# Nanobody design against a phage helix-turn-helix protein

The target is a helix-turn-helix domain containing protein from an uncultured Caudovirales phage.

Target sequence: MSARARATDPWTSMDAAMRVATQPLKSRILYLFEEHRYPLTDEQLIALYRKQAISYRWSLASDSGIRSRRSELVDEGELIDTGRTELTVSGRHTTLWGLPWLLS

Starting nanobody, numbered sequentially along the chain: QVQLQESGGGLVQAGGSLRLSCAASGRIEDLSVVAWFRQTPGKEREFVAAIMIKSGSTLYADSVKGRLTISRGNAKNTVSLQMNVLKPDDTAVYYCAAREITRRYVKAYWGQGTQVTVSS

In silico complex, binder last:
């Protein structure tokens, strides 16, 4: 079952943000969304991570690792399902994720 | 590393106004978001308002929409919370909080709080 993440008060995760500081991949993903300033699909996030990891000297991360950390960030209210999608190369719709406050 | 200092709290009559200020010890442009929370004794901390530093976008709790306004302050490296049409239910300790997102970490910072008391 594919359920869209519900919008949460972004600041219910403020306490979680203190815990997130010990999760390097989550911190890097949040940094990428903050710098990019537009919503991203998982494919776009993965590509952006790989490009910027070279420049920033970040460790490698698997596609599945990035997807899992993105999913956890959504569960924690740090990212949201924007309600928008993009088409993949195969023509399927995929979710655009974003920072809650950049969408207003 | 970043220190936050609230000011402007005090006693005010219902229907009155008060302006809170939060001063950051470093460059406010290095922060992603600055927010206000409030807490009454025996209750959990409640979100009030946030401003995203780079975009200027704001976010408000439903309970305060239309009465409270968050903005960049007039003084350097400050954020203000203008509070209008205050109600006794607004009585609380108000905390400034901020989030820093860097290439290496995400950190949250909290001020020590300032008391706001609204008398009937």
């Amino acid at each position: 079952m594919s359920a869209r993440a519900r919008a949460t008060d972004p600041w219910t995760s403020m306490d979680a943000a203190m815990r997130v500081a010990t999760q390097p991949l989550k911190s890097r993903i949040l940094y990428l969304f903050e710098e990019h300033r537009y919503p991203l699909t998982d494919e776009q996030l993965i590509a952006l991570y790989r490009k910027q990891a070279i420049s920033y000297r970040w460790s490698l991360a698997s596609d599945s690792g990035i997807r899992s950390r993105r999913s956890e960030l959504v569960d924690e209210g740090e990212l949201i399902d924007t309600g928008r999608t993009e088409l993949t190369v195969s023509g399927r719709h995929t979710t655009l994720w974003g920072l809650p406050w950049l969408l207003s | 590393q970043v220190q936050l200092q609230e000011s402007g709290g005090g006693l005010v009559q219902a229907g009155g106004s008060l302006r809170l200020s939060c001063a950051a010890s470093g460059r406010i442009e290095d922060l992603s978001v600055v927010a206000w929370f409030r807490q009454t004794p025996g209750k959990e901390r409640e979100f009030v308002a946030a401003i995203m530093i780079k975009s200027g976008s704001t976010l408000y709790a439903d309970s305060v929409k239309g009465r409270l306004t968050i903005s960049r302050g007039n003084a350097k490296n400050t954020v203000s919370l203008q509070m209008n049409v205050l109600k006794p239910d607004d009585t609380a300790v108000y905390y400034c909080a901020a989030r820093e997102i860097t290439r290496r970490y995400v950190k949250a910072y909290w001020g020590q709080g300032t008391q706001v008391t609204v008398s009937s």

All structures here are computed, and every effect on binding is an estimate that no experiment has tested.

## The CDR2 edge and CDR3

With S57T, would the binder hold the target more firmly?

Prediction: No, about as firmly as before. Ser57 in CDR2 only grazes the target's Trp101 and Ser104, and threonine keeps just the touch on Trp101. Elsewhere, the salt bridge from binder Arg45 to target Asp15 disappears at no evident cost. The starting design remains the current lead, on which each variant is built and against which it is judged.

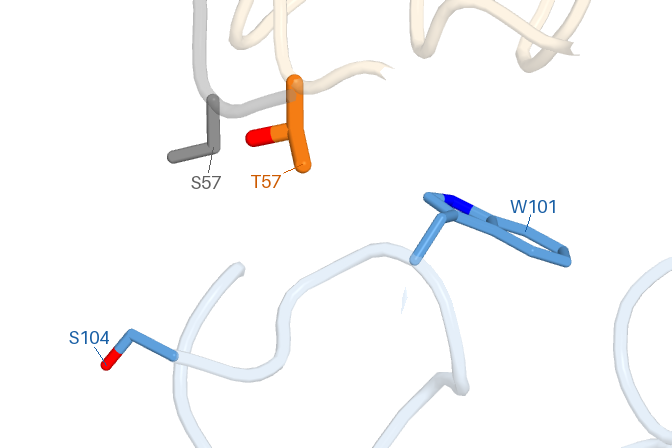
S57T beside target Trp101 and Ser104, with the old side chain in gray, the new one in orange and target residues in blue. Each close-up shows one of several predicted models, with close polar atoms joined by dashes; the text goes by what most predictions agree on, which may be fewer bonds.

What does R99K do to binding?

Prediction: It weakens binding. Arg99 in CDR3 forms a salt bridge with the target's Glu78, while the lysine variant cannot be placed reliably on the target. The charge is unchanged, so arginine's longer reach or broad, hydrogen-bonding tip probably matters. The swap is dropped.

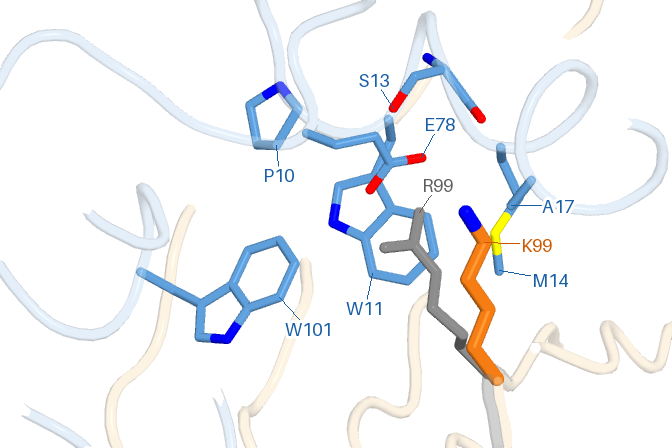
R99K laid onto the earlier pose, near target Trp11, Met14 and Glu78.

Does Y105V compromise binding?

Prediction: Yes, binding suffers. Tyr105 in CDR3 merely brushes the target's Ser27, yet valine leaves the binding position uncertain. So light a contact does not explain the loss, though the ring may help shape the loop. Tyrosine stays.

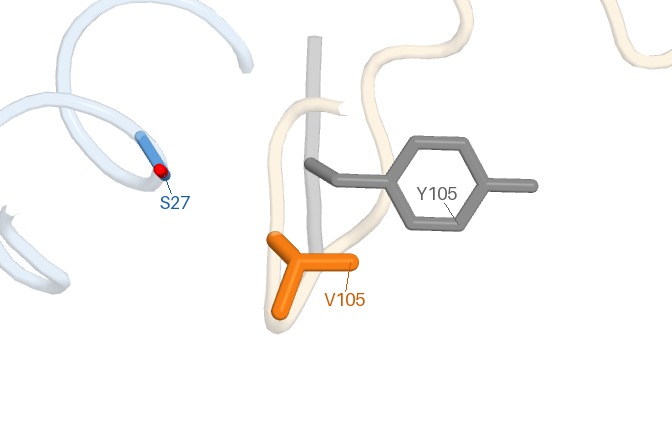
Y105V beside target Ser27.

Would S55G+A98M+I101L give a firmer hold?

Prediction: No, a looser one. In the current lead, CDR2's Ser55 skims target Arg37 and Leu102, CDR3's Ala98 has no lasting target contact, and Ile101 rests on target Leu30 and Tyr31. The variant finds no dependable fit. Added flexibility, added bulk or altered branching could each be responsible, and all three swaps are discarded.

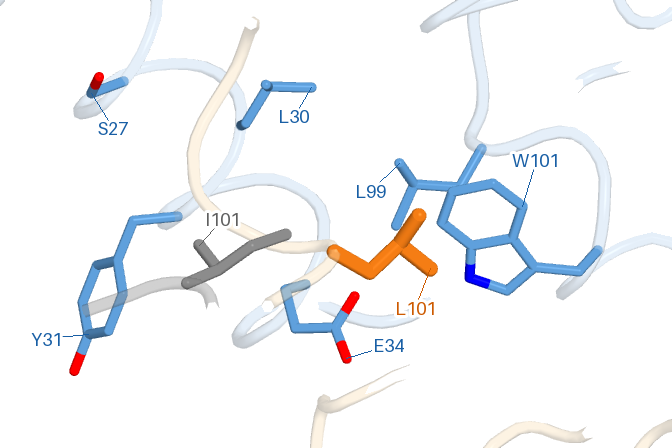
I101L laid onto the earlier pose, near target Leu30, Tyr31 and Glu34.

How does R99Y affect binding?

Prediction: It weakens it. Tyrosine has no positive charge to pair with the target's Glu78, and no clear binding arrangement emerges. Taken with the lysine result, this suggests that the site needs arginine's shape as well as its charge. Arg99 is retained.

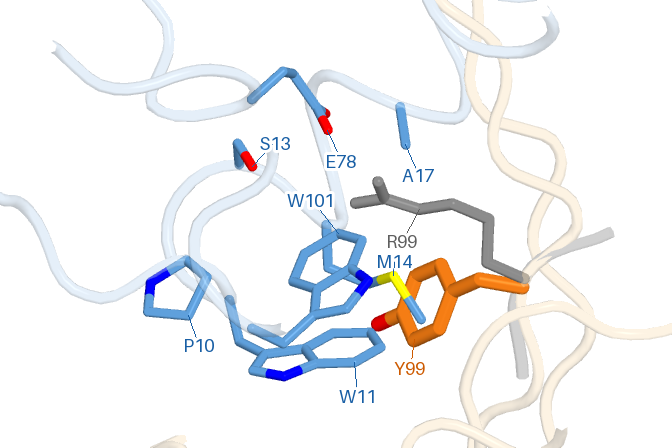
R99Y laid onto the earlier pose, near target Trp11, Met14 and Glu78.

## Around CDR2 and the hydrophobic contacts

Is binding compromised by T58V?

Prediction: No, it is intact. Neither threonine nor valine at this CDR2 position makes steady contact with the target, which probably explains why trading a hydroxyl for a methyl matters so little. The current lead is unchanged.

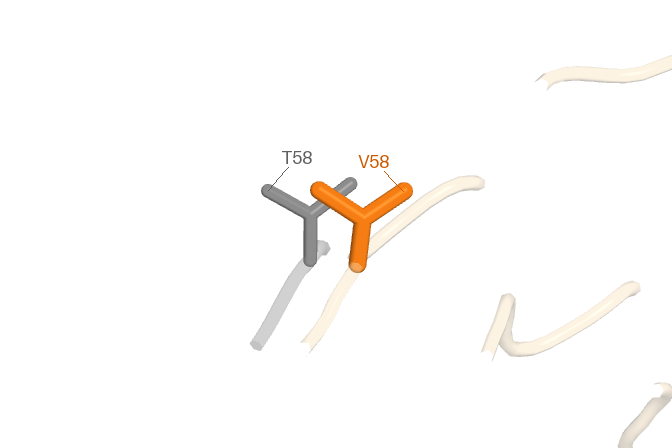
T58V, with no target residue close enough to draw.

Would the binder grip more tightly with Y105R?

Prediction: No, less tightly. Tyrosine's faint contact with target Ser27 gives way to a complex that cannot be modelled with confidence. Both a small nonpolar residue and a long charged one fall short here, hinting at a structural role for the ring within CDR3. The swap is set aside.

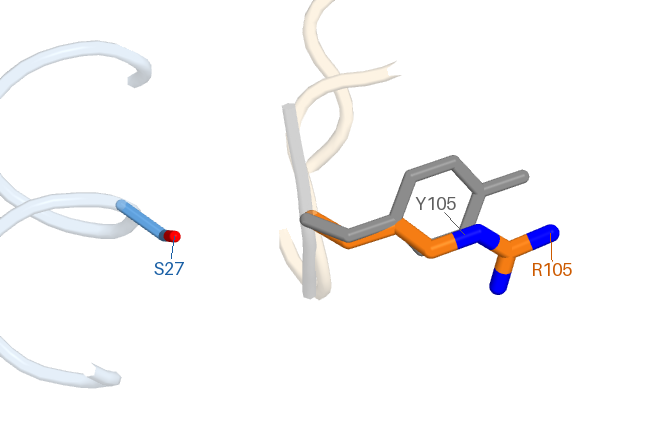
Y105R beside target Ser27.

What does V106L do to binding?

Prediction: It weakens binding. Val106 in CDR3 nestles against Ser27 and Leu30 on a target helix, whereas the leucine variant has no well-defined position. Leucine is just as suited to a greasy surface, but it is longer and branches farther out, so the space may call for a compact shape. Valine stays.

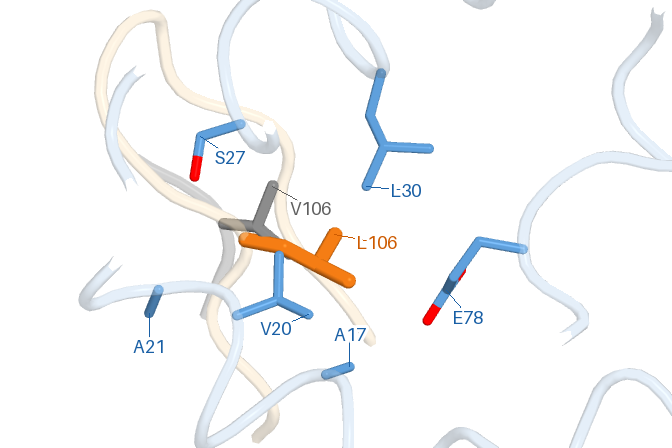
V106L laid onto the earlier pose, near target Ala21, Ser27 and Leu30.

Does A50R compromise binding?

Prediction: Yes, it does. Ala50 in CDR2 lies against the target's Trp11, and with arginine there the model loses a trustworthy fit. Alanine's small methyl probably leaves room for the indole ring, which a long, charged side chain would crowd. The swap is not kept.

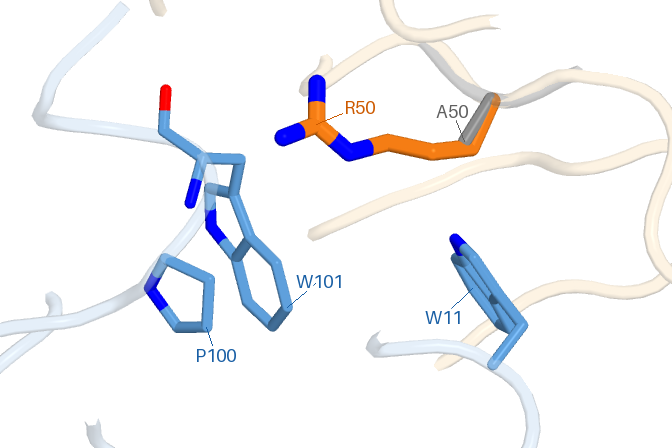
A50R laid onto the earlier pose, near target Trp11, Pro100 and Trp101.

With I101F, would the binder hold on more firmly?

Prediction: No, less firmly. Binder Ile101 makes hydrophobic contact with target Leu30 and Tyr31, but phenylalanine yields no settled arrangement. A larger nonpolar surface is apparently not enough, and the rigid ring may sit poorly in this design's geometry. The current lead stands.

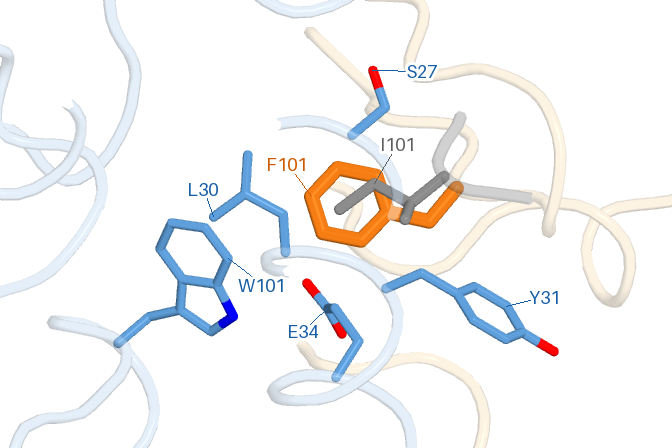
I101F near target Leu30, Tyr31 and Glu34.

What effect does A50F+R103Y+Y105L have on binding?

Prediction: It weakens it. The swaps replace the small residue against target Trp11, the tyrosine near target Ser27, and CDR3's Arg103. That arginine hydrogen-bonds to target Tyr31, lies against Tyr31 and Tyr56, and makes a backbone hydrogen bond with Trp58. The variant's placement is unreliable. Positions 50 and 105 already look sensitive, so R103Y cannot be judged separately, and none of the swaps is kept.

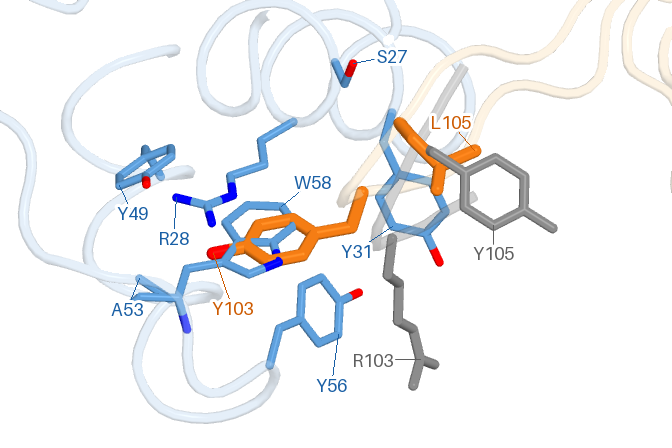
R103Y+Y105L laid onto the earlier pose, near target Ser27, Tyr31, Tyr56 and Trp58.

Does T58Q come at a cost to binding?

Prediction: No, binding holds steady. Like threonine and valine, glutamine has no persistent target contact here. The salt bridge between binder Arg45 and target Asp15 again goes missing without a penalty, suggesting that it contributes little. The starting design is still the current lead.

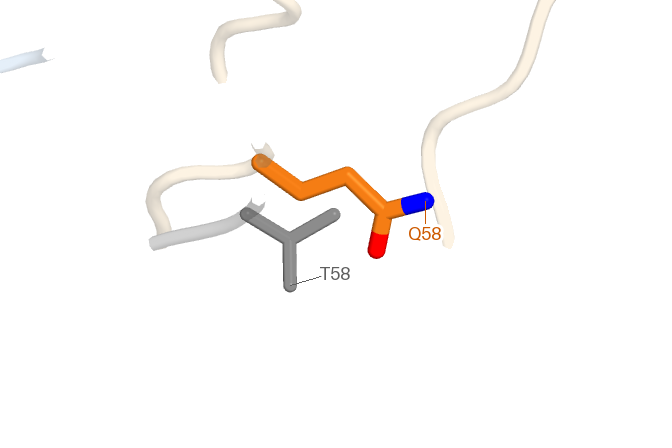
T58Q, with no target residue near enough to show.

## Along CDR3

Would R103P give the binder a firmer hold?

Prediction: Yes, a firmer one. Proline gives up arginine's hydrogen bond to target Tyr31, but still sits against Tyr31 and Tyr56 and preserves the backbone hydrogen bond with Trp58. Its ring suits aromatic neighbors and may stiffen CDR3 in a useful shape. This variant becomes the current lead.

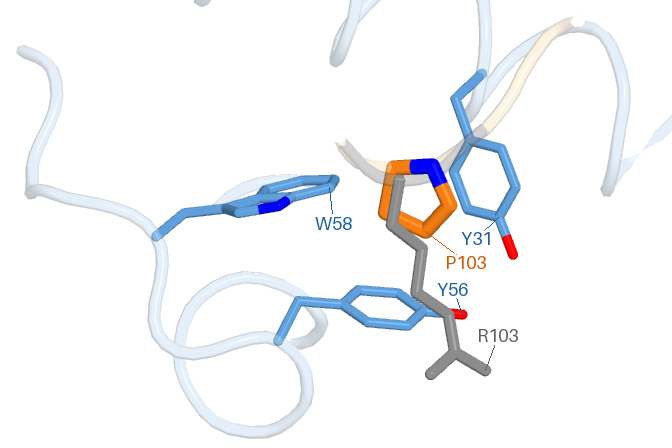
R103P among target Tyr31, Tyr56 and Trp58.

What does I101W do to binding?

Prediction: It weakens binding greatly. In the current lead, binder Ile101 leans on target Tyr31, while tryptophan leaves no credible fit. As with phenylalanine, the ring may be hard to accommodate with the surrounding binder as it stands, and this one is bulkier still. The swap is dropped.

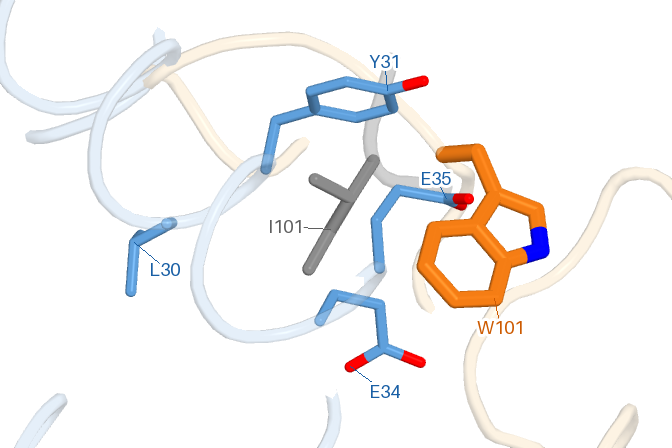
I101W laid onto the earlier pose, near target Leu30, Tyr31, Glu34 and Glu35.

Does A108S compromise binding?

Prediction: It doesn't; it strengthens it. Ala108, late in CDR3, just reaches target Ala17, and serine instead grazes Met14 as the binder shifts on the target. Binder Ile101 regains its contact with Leu30, while Pro103 loses its contact with Tyr56 and its backbone bond to Trp58. These mixed changes do not clearly explain the gain, which may come from the repositioning. Ser108 joins Pro103 in the current lead.

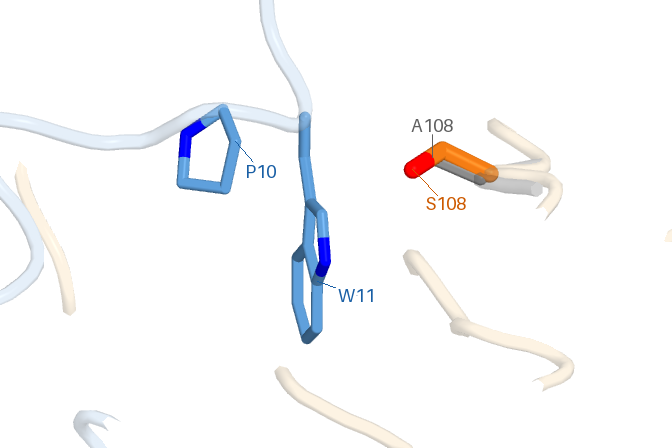
A108S near target Pro10 and Trp11, with the old binder laid onto the new pose.

## Where the CDR loops meet

With L59Q+I101Y+R104Y, would the binder hold the target more firmly?

Prediction: Yes, more firmly. In CDR2, Leu59 rests on target Met1 and Trp101. Gln59 lies against Trp11 and Trp101 instead, and its amide allows hydrogen bonds to Trp11 and to the backbone of Trp101. Binder Tyr101 keeps isoleucine's contacts with target Leu30 and Tyr31 and extends to Glu34, Leu99 and Trp101. Position 104 stays peripheral, trading light touches on target Ala21 and Ser27 for one on Tyr56.

The binder shifts again: its Ser32 meets target Glu34, its Val33 and Phe37 meet Met14, and its Ala35 leaves Trp11. A ring can evidently fit at position 101, perhaps thanks to tyrosine's hydroxyl or the altered surroundings. No single swap can take the credit, and all three enter the current lead.

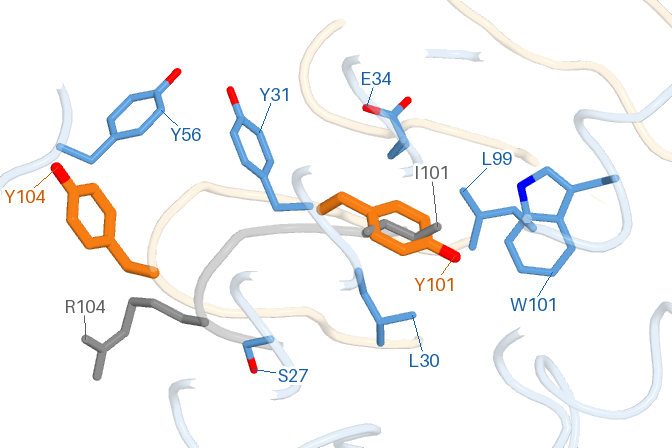
I101Y+R104Y near target Leu30, Tyr31, Glu34, Tyr56 and Trp101.

What does S32N+Y101I+V106I do to binding?

Prediction: It weakens binding sharply. In the current lead, CDR1's Ser32 hydrogen-bonds to target Glu34, Tyr101 spreads across the patch around target Leu30 and Tyr31, and Val106 fits against Ser27 and Leu30. The variant has no convincing placement. Shrinking the tyrosine may forfeit contact, and enlarging the other two may cause crowding, but the effects cannot be separated. None is carried forward.

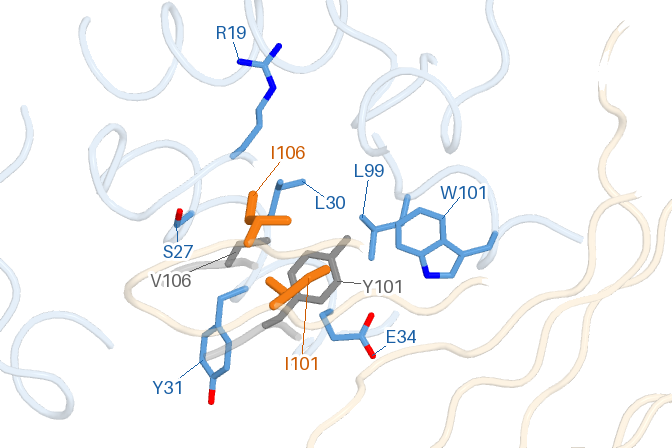
Y101I+V106I near target Ser27, Leu30, Tyr31, Glu34 and Trp101.

Is binding compromised by V33W?

Prediction: No, it is greatly strengthened. Val33 in CDR1 touches the target's Trp11, Met14 and Trp101, and tryptophan keeps these partners while reaching Met18. Its broad ring probably fills space that valine leaves open among the aromatic and methionine side chains. The gain comes even though binder Phe37 parts from Met14, Tyr101 parts from Leu99, and Arg45 stops pressing on Asp15 and approaches the like-charged Arg19. The swap is kept.

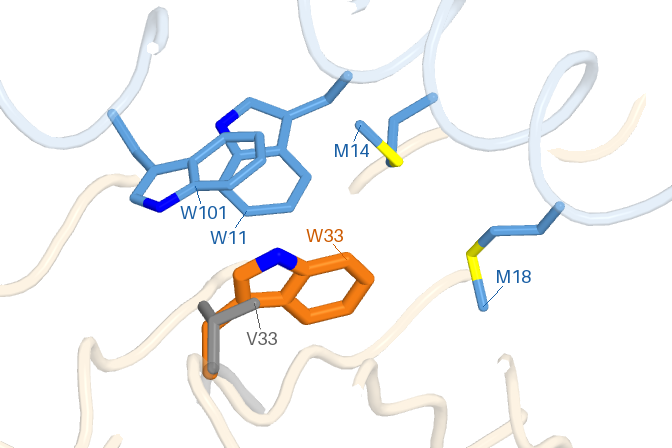
V33W among target Trp11, Met14, Met18 and Trp101.

## The interface as a whole

The best design carries V33W+L59Q+I101Y+R103P+R104Y+A108S. It is predicted to bind far better than the starting nanobody, and its interface is modelled with confidence.

Final sequence: QVQLQESGGGLVQAGGSLRLSCAASGRIEDLSWVAWFRQTPGKEREFVAAIMIKSGSTQYADSVKGRLTISRGNAKNTVSLQMNVLKPDDTAVYYCAAREYTPYYVKSYWGQGTQVTVSS

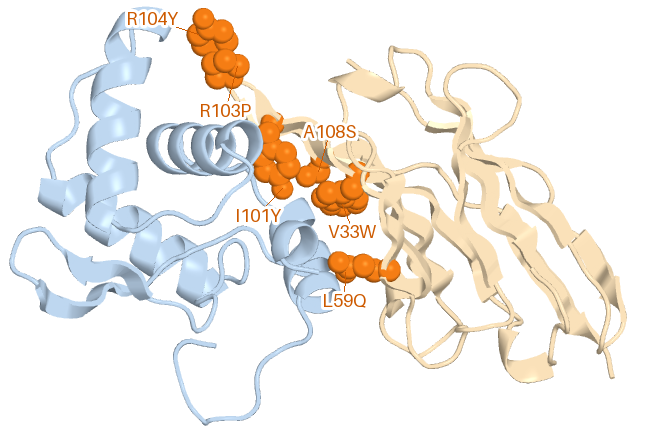
The final complex, with the target in pale blue, the binder in pale orange and the side chains that differ from the start as orange spheres.

What does this target want from a binder?

The predictions favor broad hydrophobic coverage of the target's Trp11, Met14, Met18 and Trp101. Binder Trp33 spans this patch, supported by Phe47, Met52, Trp110 and a small Ala50. Gln59 adds a hydrogen bond to Trp11, and Ser108 ends up against Met18.

Along the target helix bearing Ser27, Leu30, Tyr31 and Glu34, the models favor a compact Val106, a small hydrogen-bonding Ser32 and a wide-reaching Tyr101, although the tyrosine's benefit is seen only alongside other swaps. Proline suits binder position 103, where in the final model it again touches target Tyr56 as well as Tyr31 and makes the backbone bond with Trp58.

The charged contact most worth keeping appears to be binder Arg99 with target Glu78. The bridge from Arg45 to target Asp15, though present in the final model, seems dispensable. Binder positions 57 and 58 tolerate the swaps tried but gain nothing from them.

The predictions argue against replacing Arg99, even with lysine, enlarging Ala50 or Val106, or putting phenylalanine or tryptophan alone at binder position 101. They also favor keeping Tyr105, which appears to matter despite how little it touches the target.